This site on a DUF6036 domain-containing protein from Micrococcales poses a mixed chemical problem. Hydrophobic side chains lie among glutamates, arginines and exposed backbone, so a binder has to cover the greasy parts without stranding the polar ones. Every structure and binding outcome here is computed, not measured in the lab.

Target: MRRDQLEHAIRAATEIIRQDAVIVIGSQAILGSYDEDDLPEEATLSDEVDICPLEDDDAESLATELDSVIGEMSMFHETHGFYIQGVGPHTAVLPSGWPDRLVPVENDNTNGRTGLCLEPHDLCAAKLIANREKDHRFVRALLDENFVQEDILRQRLAMTEGQDDQVALA

Starting 85-residue minibinder: HRRHYTNRDIIEILIEMNGLYKELVRILKAGNADNPEELREAIRDFLEAGELLHDTLINNGFGGPDVPEHVDYALEVIERAKRLV

Here is the predicted structure of the unmutated complex.
């Protein structure tokens, strides 16, 4: 997936739910910090952009709306080759302080709307806690190419409540 | 001279169209030769919803380059589906 596709996802999602900003989680949040040309192939494999609406009270309803319009197997997906997965704010277990580390994407390609992307170490911590084989390949690829630092990642895992035994898997 | 309209009407039509689109794609993958009537009904249902989308856009002053980006690709999918009939 490319940075311009992330920017497209941000402007489409913000337009559909009529909000000025969304949170981007999941593997393609990495495109908030790096362009696809700089990243290992394993970091850009997904065609899914995981979008969390900002409004907690309506987040589940707004996430369902995103899925229904521009989600997997939609006309949008067929046309553009990527799709949005609407997610709630509790879909991922994240290190404390993660909102303060969000990486904003806002430019002419987002029509002035903002995508708040997970910082790479918070993203990798969430992936390790999810503990799927594809998540381990994603994190390993970023570590091996020095996009994230192991000591910082271990600190972020330690900042994640109730996940002390997950730190050993790093 | 655009009229004010709510994005809600367009979103609701797109939701219905995506449901019909997924059904159409499922039938196409299963093969046309086995259930030609089922395929024709699926195409008809999809094109009826597409006609509603198109009429809604025109009635609210959208045409050609003025179609919102979150909708414009659906018009292309409608045109491709017309070629199946």

The binder initially uses mostly helices 1 and 3. Each trial modifies the baseline, meaning the best design so far.

## Trial 1: positions 11 and 46

The replacements are isoleucine 11 to tyrosine and phenylalanine 46 to lysine. Ile11, in helix 1, rests on target Ile16, Glu65 and Val69, while Phe46, in helix 2, meets target Met75. The predicted verdict is strongly destabilizing for binding, and no reliable pose emerges. Crowding by tyrosine or a charge beside methionine could be responsible.

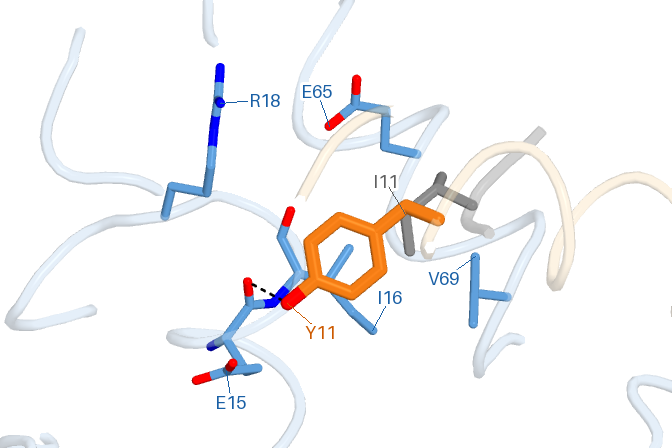
Isoleucine 11 (gray) to tyrosine (orange), with target residues including Ile16, Glu65 and Val69 in blue. Each close-up shows one of several predicted models, with close polar atoms joined by dashes; the description keeps to bonds found in a majority of the models.

## Trial 2: position 80

Arginine 80 to lysine alters a helix 3 residue that only grazes target Glu78. It improves predicted binding and enters the baseline. Lysine keeps the charge and the same marginal contact, so the contacts don't explain the gain.

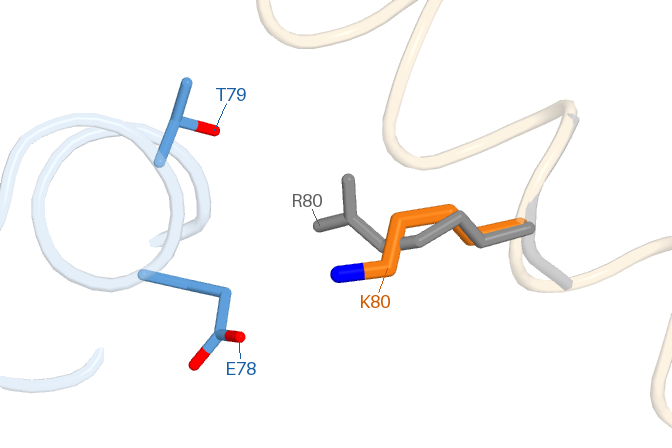
Arginine 80 to lysine, near target Glu78 and Thr79.

## Trial 3: position 21

Tyrosine 21 to phenylalanine removes the hydroxyl from a helix 1 ring lying against target Ser74, Met75 and Glu78. This binder is predicted to be far weaker than the baseline, with no convincing placement. The hydroxyl probably suits the polar rim around the methionine, although no specific hydrogen bond is evident.

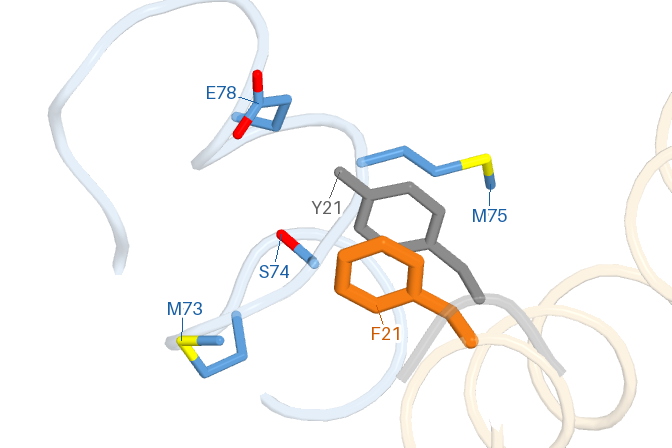
Tyrosine 21 to phenylalanine, overlaid on the earlier pose beside target Ser74, Met75 and Glu78.

## Trial 4: positions 18 and 69

Asparagine 18 to leucine comes with glutamate 69 to glutamine. Asn18, in helix 1, hydrogen bonds to the target backbone at Ser68, Val69 and Met75, while Glu69, in helix 3, forms a salt bridge with target Arg11. With both installed, the design is expected to be a much inferior binder, and its pose is uncertain. Leucine's side chain cannot hydrogen bond and glutamine lacks the charge, so either loss could matter.

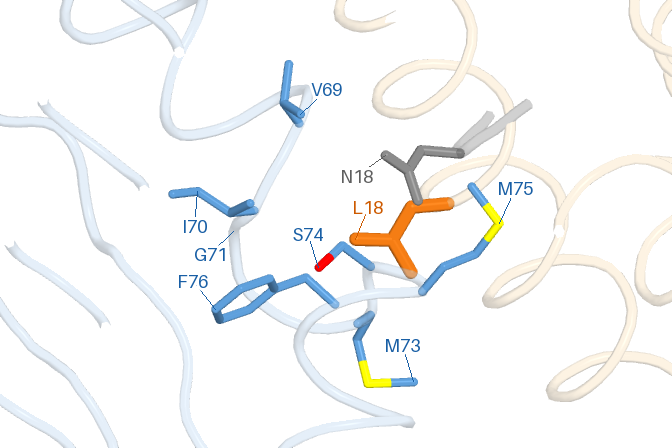
Asparagine 18 to leucine, overlaid on the earlier pose near target Val69, Ser74 and Met75.

## Trial 5: positions 18, 46 and 74

This trial combines asparagine 18 to phenylalanine, phenylalanine 46 to lysine and, in helix 3, alanine 74 to tryptophan. The original residues all touch target Met75. The modelled effect is to weaken binding severely, leaving no dependable pose. Lost hydrogen bonds, a buried charge and excess bulk are all plausible causes.

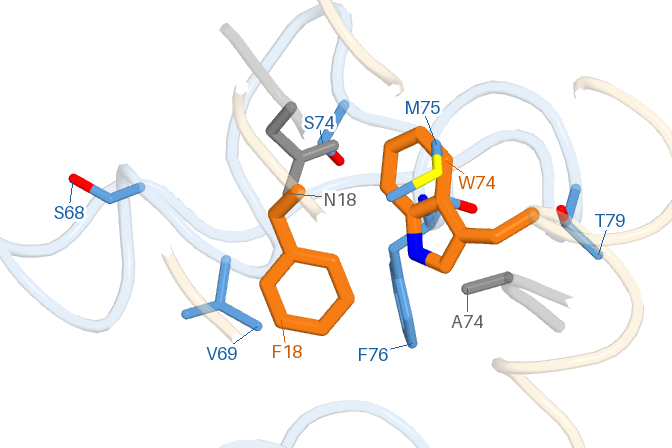
Asparagine 18 to phenylalanine and alanine 74 to tryptophan, overlaid on the earlier pose around target Val69, Met75 and Phe76.

## Trial 6: positions 22 and 76

Lysine 22 to aspartate accompanies glutamate 76 to glutamine. Lys22, in helix 1, leans on target Met73, and Glu76, in helix 3, brushes target Thr79. The predicted interaction roughly matches that of the baseline, which stays.

The pose shifts, with Asp22 scarcely reaching Met73 and Gln76 making no lasting contact. Binder Leu47 gains packing and Asn7 a hydrogen bond, while Tyr21 loses some packing and Glu69 its salt bridge. These changes may cancel.

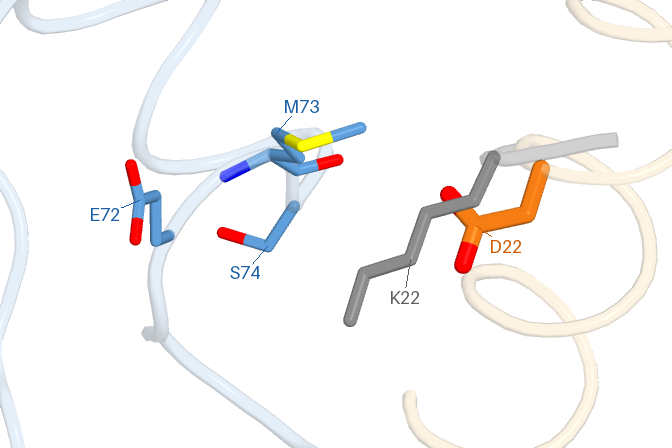
Lysine 22 to aspartate, beside target Glu72, Met73 and Ser74.

## Trial 7: position 70

Histidine 70 to phenylalanine changes a helix 3 residue that sits against target Glu15 and Ile16. The computed verdict is a large loss of binding. Phenylalanine keeps both neighbors, and binder Tyr5 and Tyr73 even gain hydrogen bonds, so the contacts offer no explanation. Perhaps a wholly nonpolar ring is a poor neighbor for the glutamate.

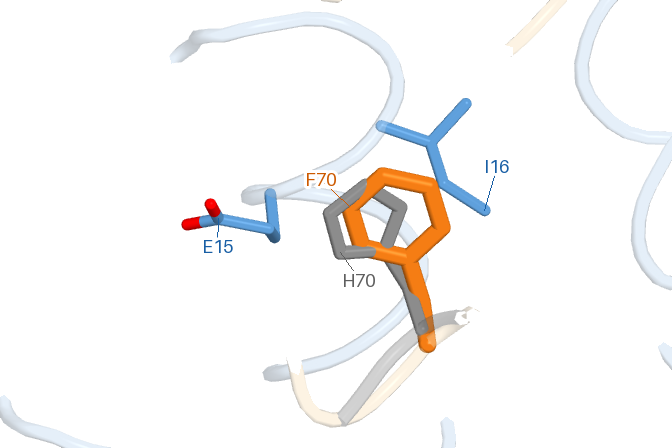
Histidine 70 to phenylalanine, with target Glu15 and Ile16.

## Trial 8: positions 7 and 76

The replacements are asparagine 7 to histidine, in helix 1, and glutamate 76 to valine. In the baseline, Asn7 just reaches target Arg18 and Glu76 skims target Thr79. Introduced together, they improve predicted binding, and both carry forward.

His7 lies against target Ile16 and Arg18, hydrogen bonding to Arg18 and the Ile16 backbone, while Val76 has no regular partner. A ring that can both pack and hydrogen bond is an appealing explanation, but neither replacement is tested alone.

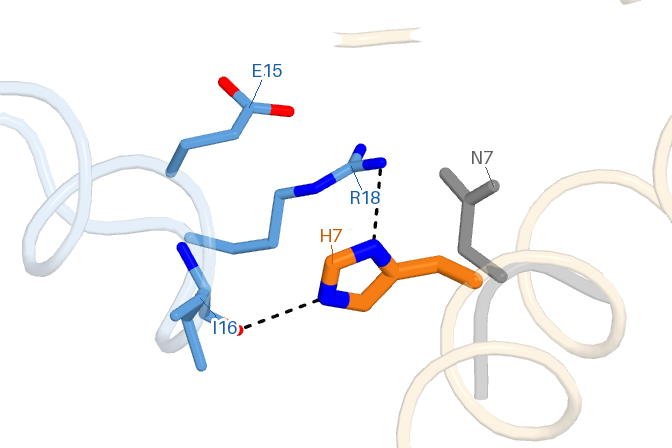
Asparagine 7 to histidine, near target Glu15, Ile16 and Arg18.

## Trial 9: positions 70 and 77

Histidine 70 to phenylalanine returns, now with valine 77 to glutamate, also in helix 3. His70 touches target Glu15 and Ile16, and Val77 touches target Met75. This binder is predicted to be weaker than the baseline.

Both new residues keep those contacts, Glu77 hydrogen bonds to target Thr79, and binder His7 bonds to the Glu15 backbone. The extra bonds apparently do not offset poorly matched side chains.

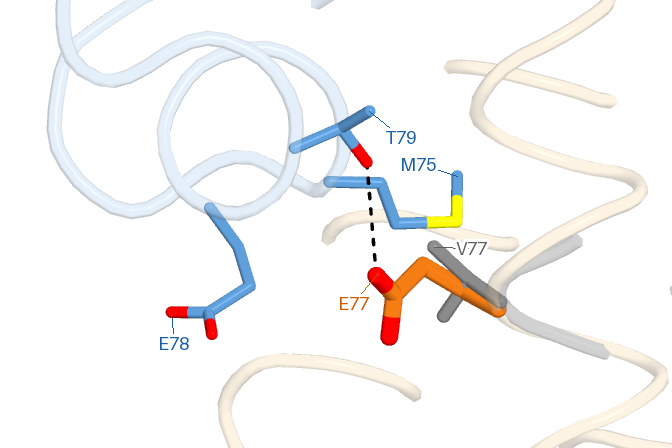
Valine 77 to glutamate, beside target Met75, Glu78 and Thr79.

## Trial 10: positions 18, 21 and 22

Here the replacements are asparagine 18 to threonine, tyrosine 21 to histidine and lysine 22 to serine. Between them, the originals cover target Met73, Ser74 and Met75. The result is expected to be a far inferior binder, and it finds no trustworthy pose. The shorter side chains may fail to reach their partners, though their separate effects are unknown.

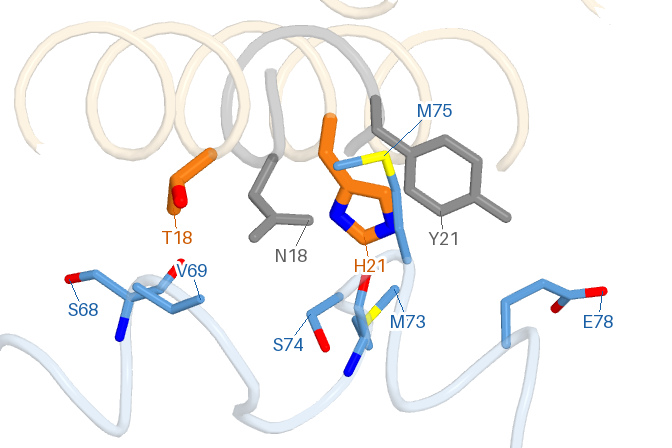
Asparagine 18 to threonine and tyrosine 21 to histidine, overlaid on the earlier pose near target Ser68, Val69, Ser74 and Met75.

## Trial 11: position 11

Isoleucine 11 to leucine moves a branch in a side chain that currently touches target Ile16 and Glu65. It leaves predicted binding about as it is, and the baseline keeps isoleucine. Leucine contacts target Ile16 and Val69, suggesting that this patch accepts either aliphatic shape.

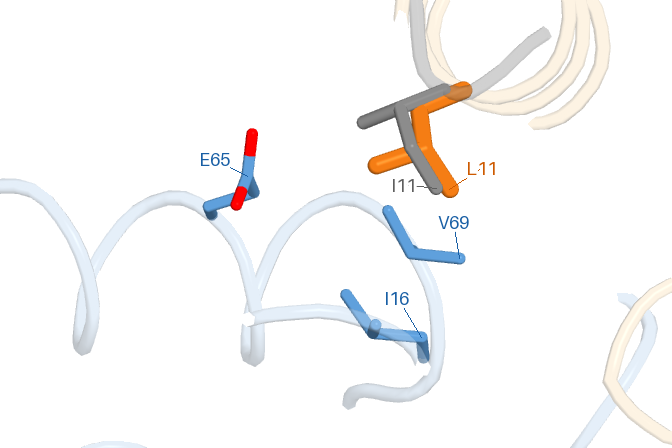
Isoleucine 11 to leucine, among target Ile16, Glu65 and Val69.

## Trial 12: position 77

Valine 77 to glutamate is now made alone, at its contact with target Met75. Carrying it, the binder forms a weaker modelled interaction than the baseline. Glu77 still meets Met75, without a hydrogen bond to target Thr79, and binder His70 loses target Ile16. A carboxylate probably fits badly beside a methionine and near target Glu78.

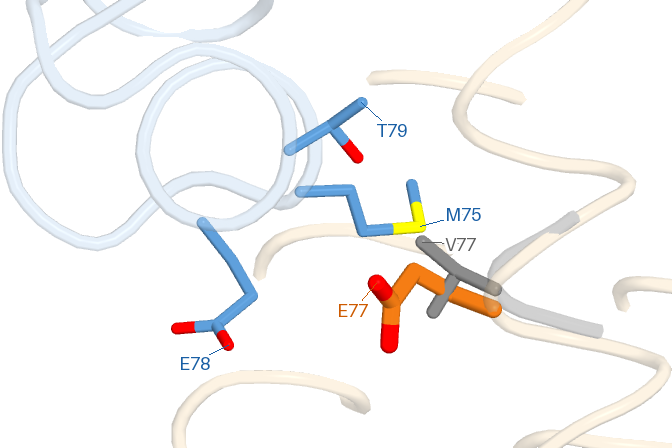
Valine 77 to glutamate, with target Met75, Glu78 and Thr79.

## Trial 13: positions 62, 70 and 76

This trial makes phenylalanine 62 to isoleucine, in a loop, along with histidine 70 to lysine and valine 76 to aspartate. Of the originals, only His70 consistently touches the target, at Glu15 and Ile16. The predicted verdict is stabilizing for binding, and all three join the baseline.

None of the new residues holds a steady contact, but the pose shifts. Binder Ile11 gains target Val69, and binder Leu47 gains target Met75 and Glu78. Meanwhile, binder Tyr21 and Tyr73 lose some packing and Glu69 loses its salt bridge. The benefit may come from this reseating and cannot be assigned to one replacement.

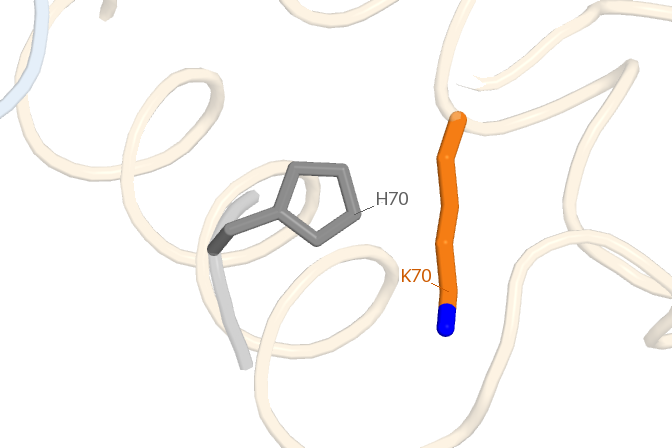
Histidine 70 to lysine, with the old binder overlaid on the new pose and no target residue close enough to draw.

## Trial 14: positions 8 and 18

Arginine 8 to tyrosine is paired with asparagine 18 to proline. Arg8, in helix 1, forms a salt bridge with target Glu65, and Asn18 hydrogen bonds to the target backbone. The pair sharply impairs predicted binding, with no credible pose. Neither new side chain can reproduce the old interaction, and proline may also distort the helix.

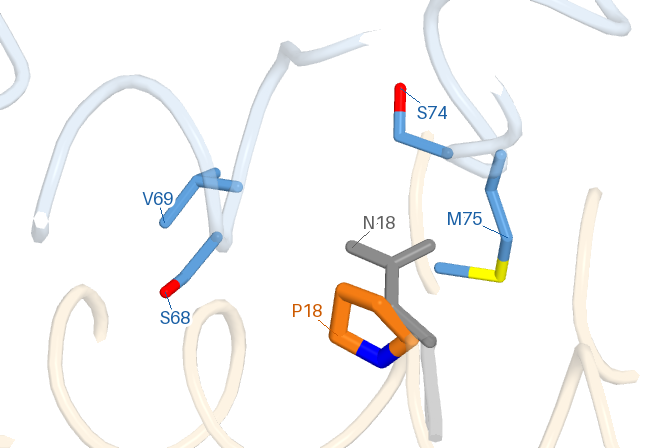
Asparagine 18 to proline, near target Ser68, Val69, Ser74 and Met75.

## Trial 15: positions 8, 12 and 70

The replacements are arginine 8 to glutamine, glutamate 12 to aspartate and lysine 70 to isoleucine. Arg8 pairs with target Glu65, while Glu12, in helix 1, and Lys70 have no steady target partner. This binder is predicted to be much weaker than the baseline.

Gln8 hydrogen bonds to Glu65, and Ile70 meets target Glu15 and Ile16, with a backbone hydrogen bond to Glu15. The pose shifts, restoring binder Glu69's salt bridge but costing packing at His7, Leu14 and Tyr21. Losing the charge at 8 or placing a nonpolar residue at 70 could be to blame.

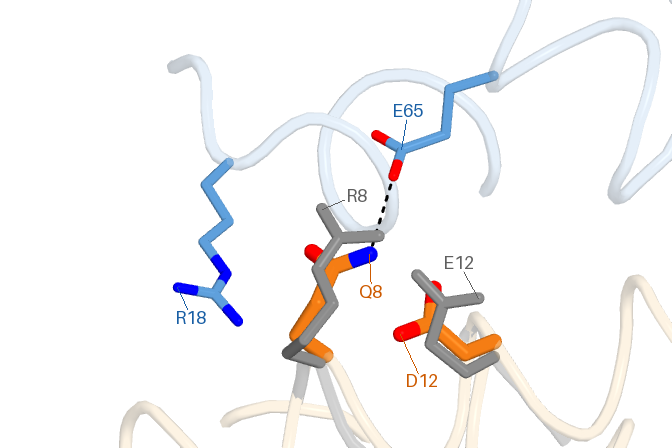
Arginine 8 to glutamine and glutamate 12 to aspartate, with target Arg18 and Glu65.

## The resulting design

The best design comes from trial 13: HRRHYTHRDIIEILIEMNGLYKELVRILKAGNADNPEELREAIRDFLEAGELLHDTLINNGIGGPDVPEKVDYALDVIEKAKRLV

It differs from the start by His7, Ile62, Lys70, Asp76 and Lys80, and is predicted to bind far better, with a confidently modelled interface. Helix 2 now contributes broadly despite an unchanged sequence. Its Glu51 hydrogen bonds to target His80 and its Asn59 to target Arg11, while Leu47, His54 and Ile58 add packing.

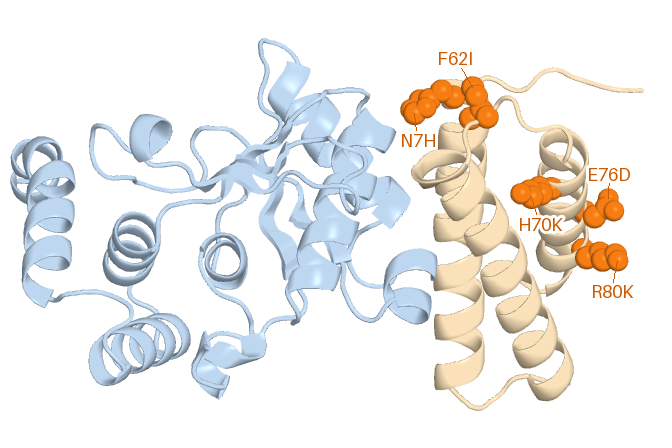
The final complex, with the target pale blue, the binder pale orange and side chains that differ from the start as orange spheres.

## What this target wants

The predictions favor surrounding target Met75 with largely nonpolar surface, supplied by binder Met17, Tyr21, Phe46 and Leu47. At 21 they strongly prefer tyrosine to phenylalanine. Target Ile16 and Val69 suit an aliphatic residue at binder position 11, either isoleucine or leucine.

Among the binder's polar contacts, they favor Asn18 against the target backbone, Arg8 opposite Glu65 and His7 beside Ile16 and Arg18, although these positions only change alongside others. Every variant lacking Asn18 loses its reliable pose, whereas the best design does without Glu69's salt bridge.

They disfavor glutamate at binder position 77 and phenylalanine at 70 and, less certainly, lysine at 46 and isoleucine at 70. Extra contacts alone are a poor guide here, since several variants gain hydrogen bonds while losing predicted binding.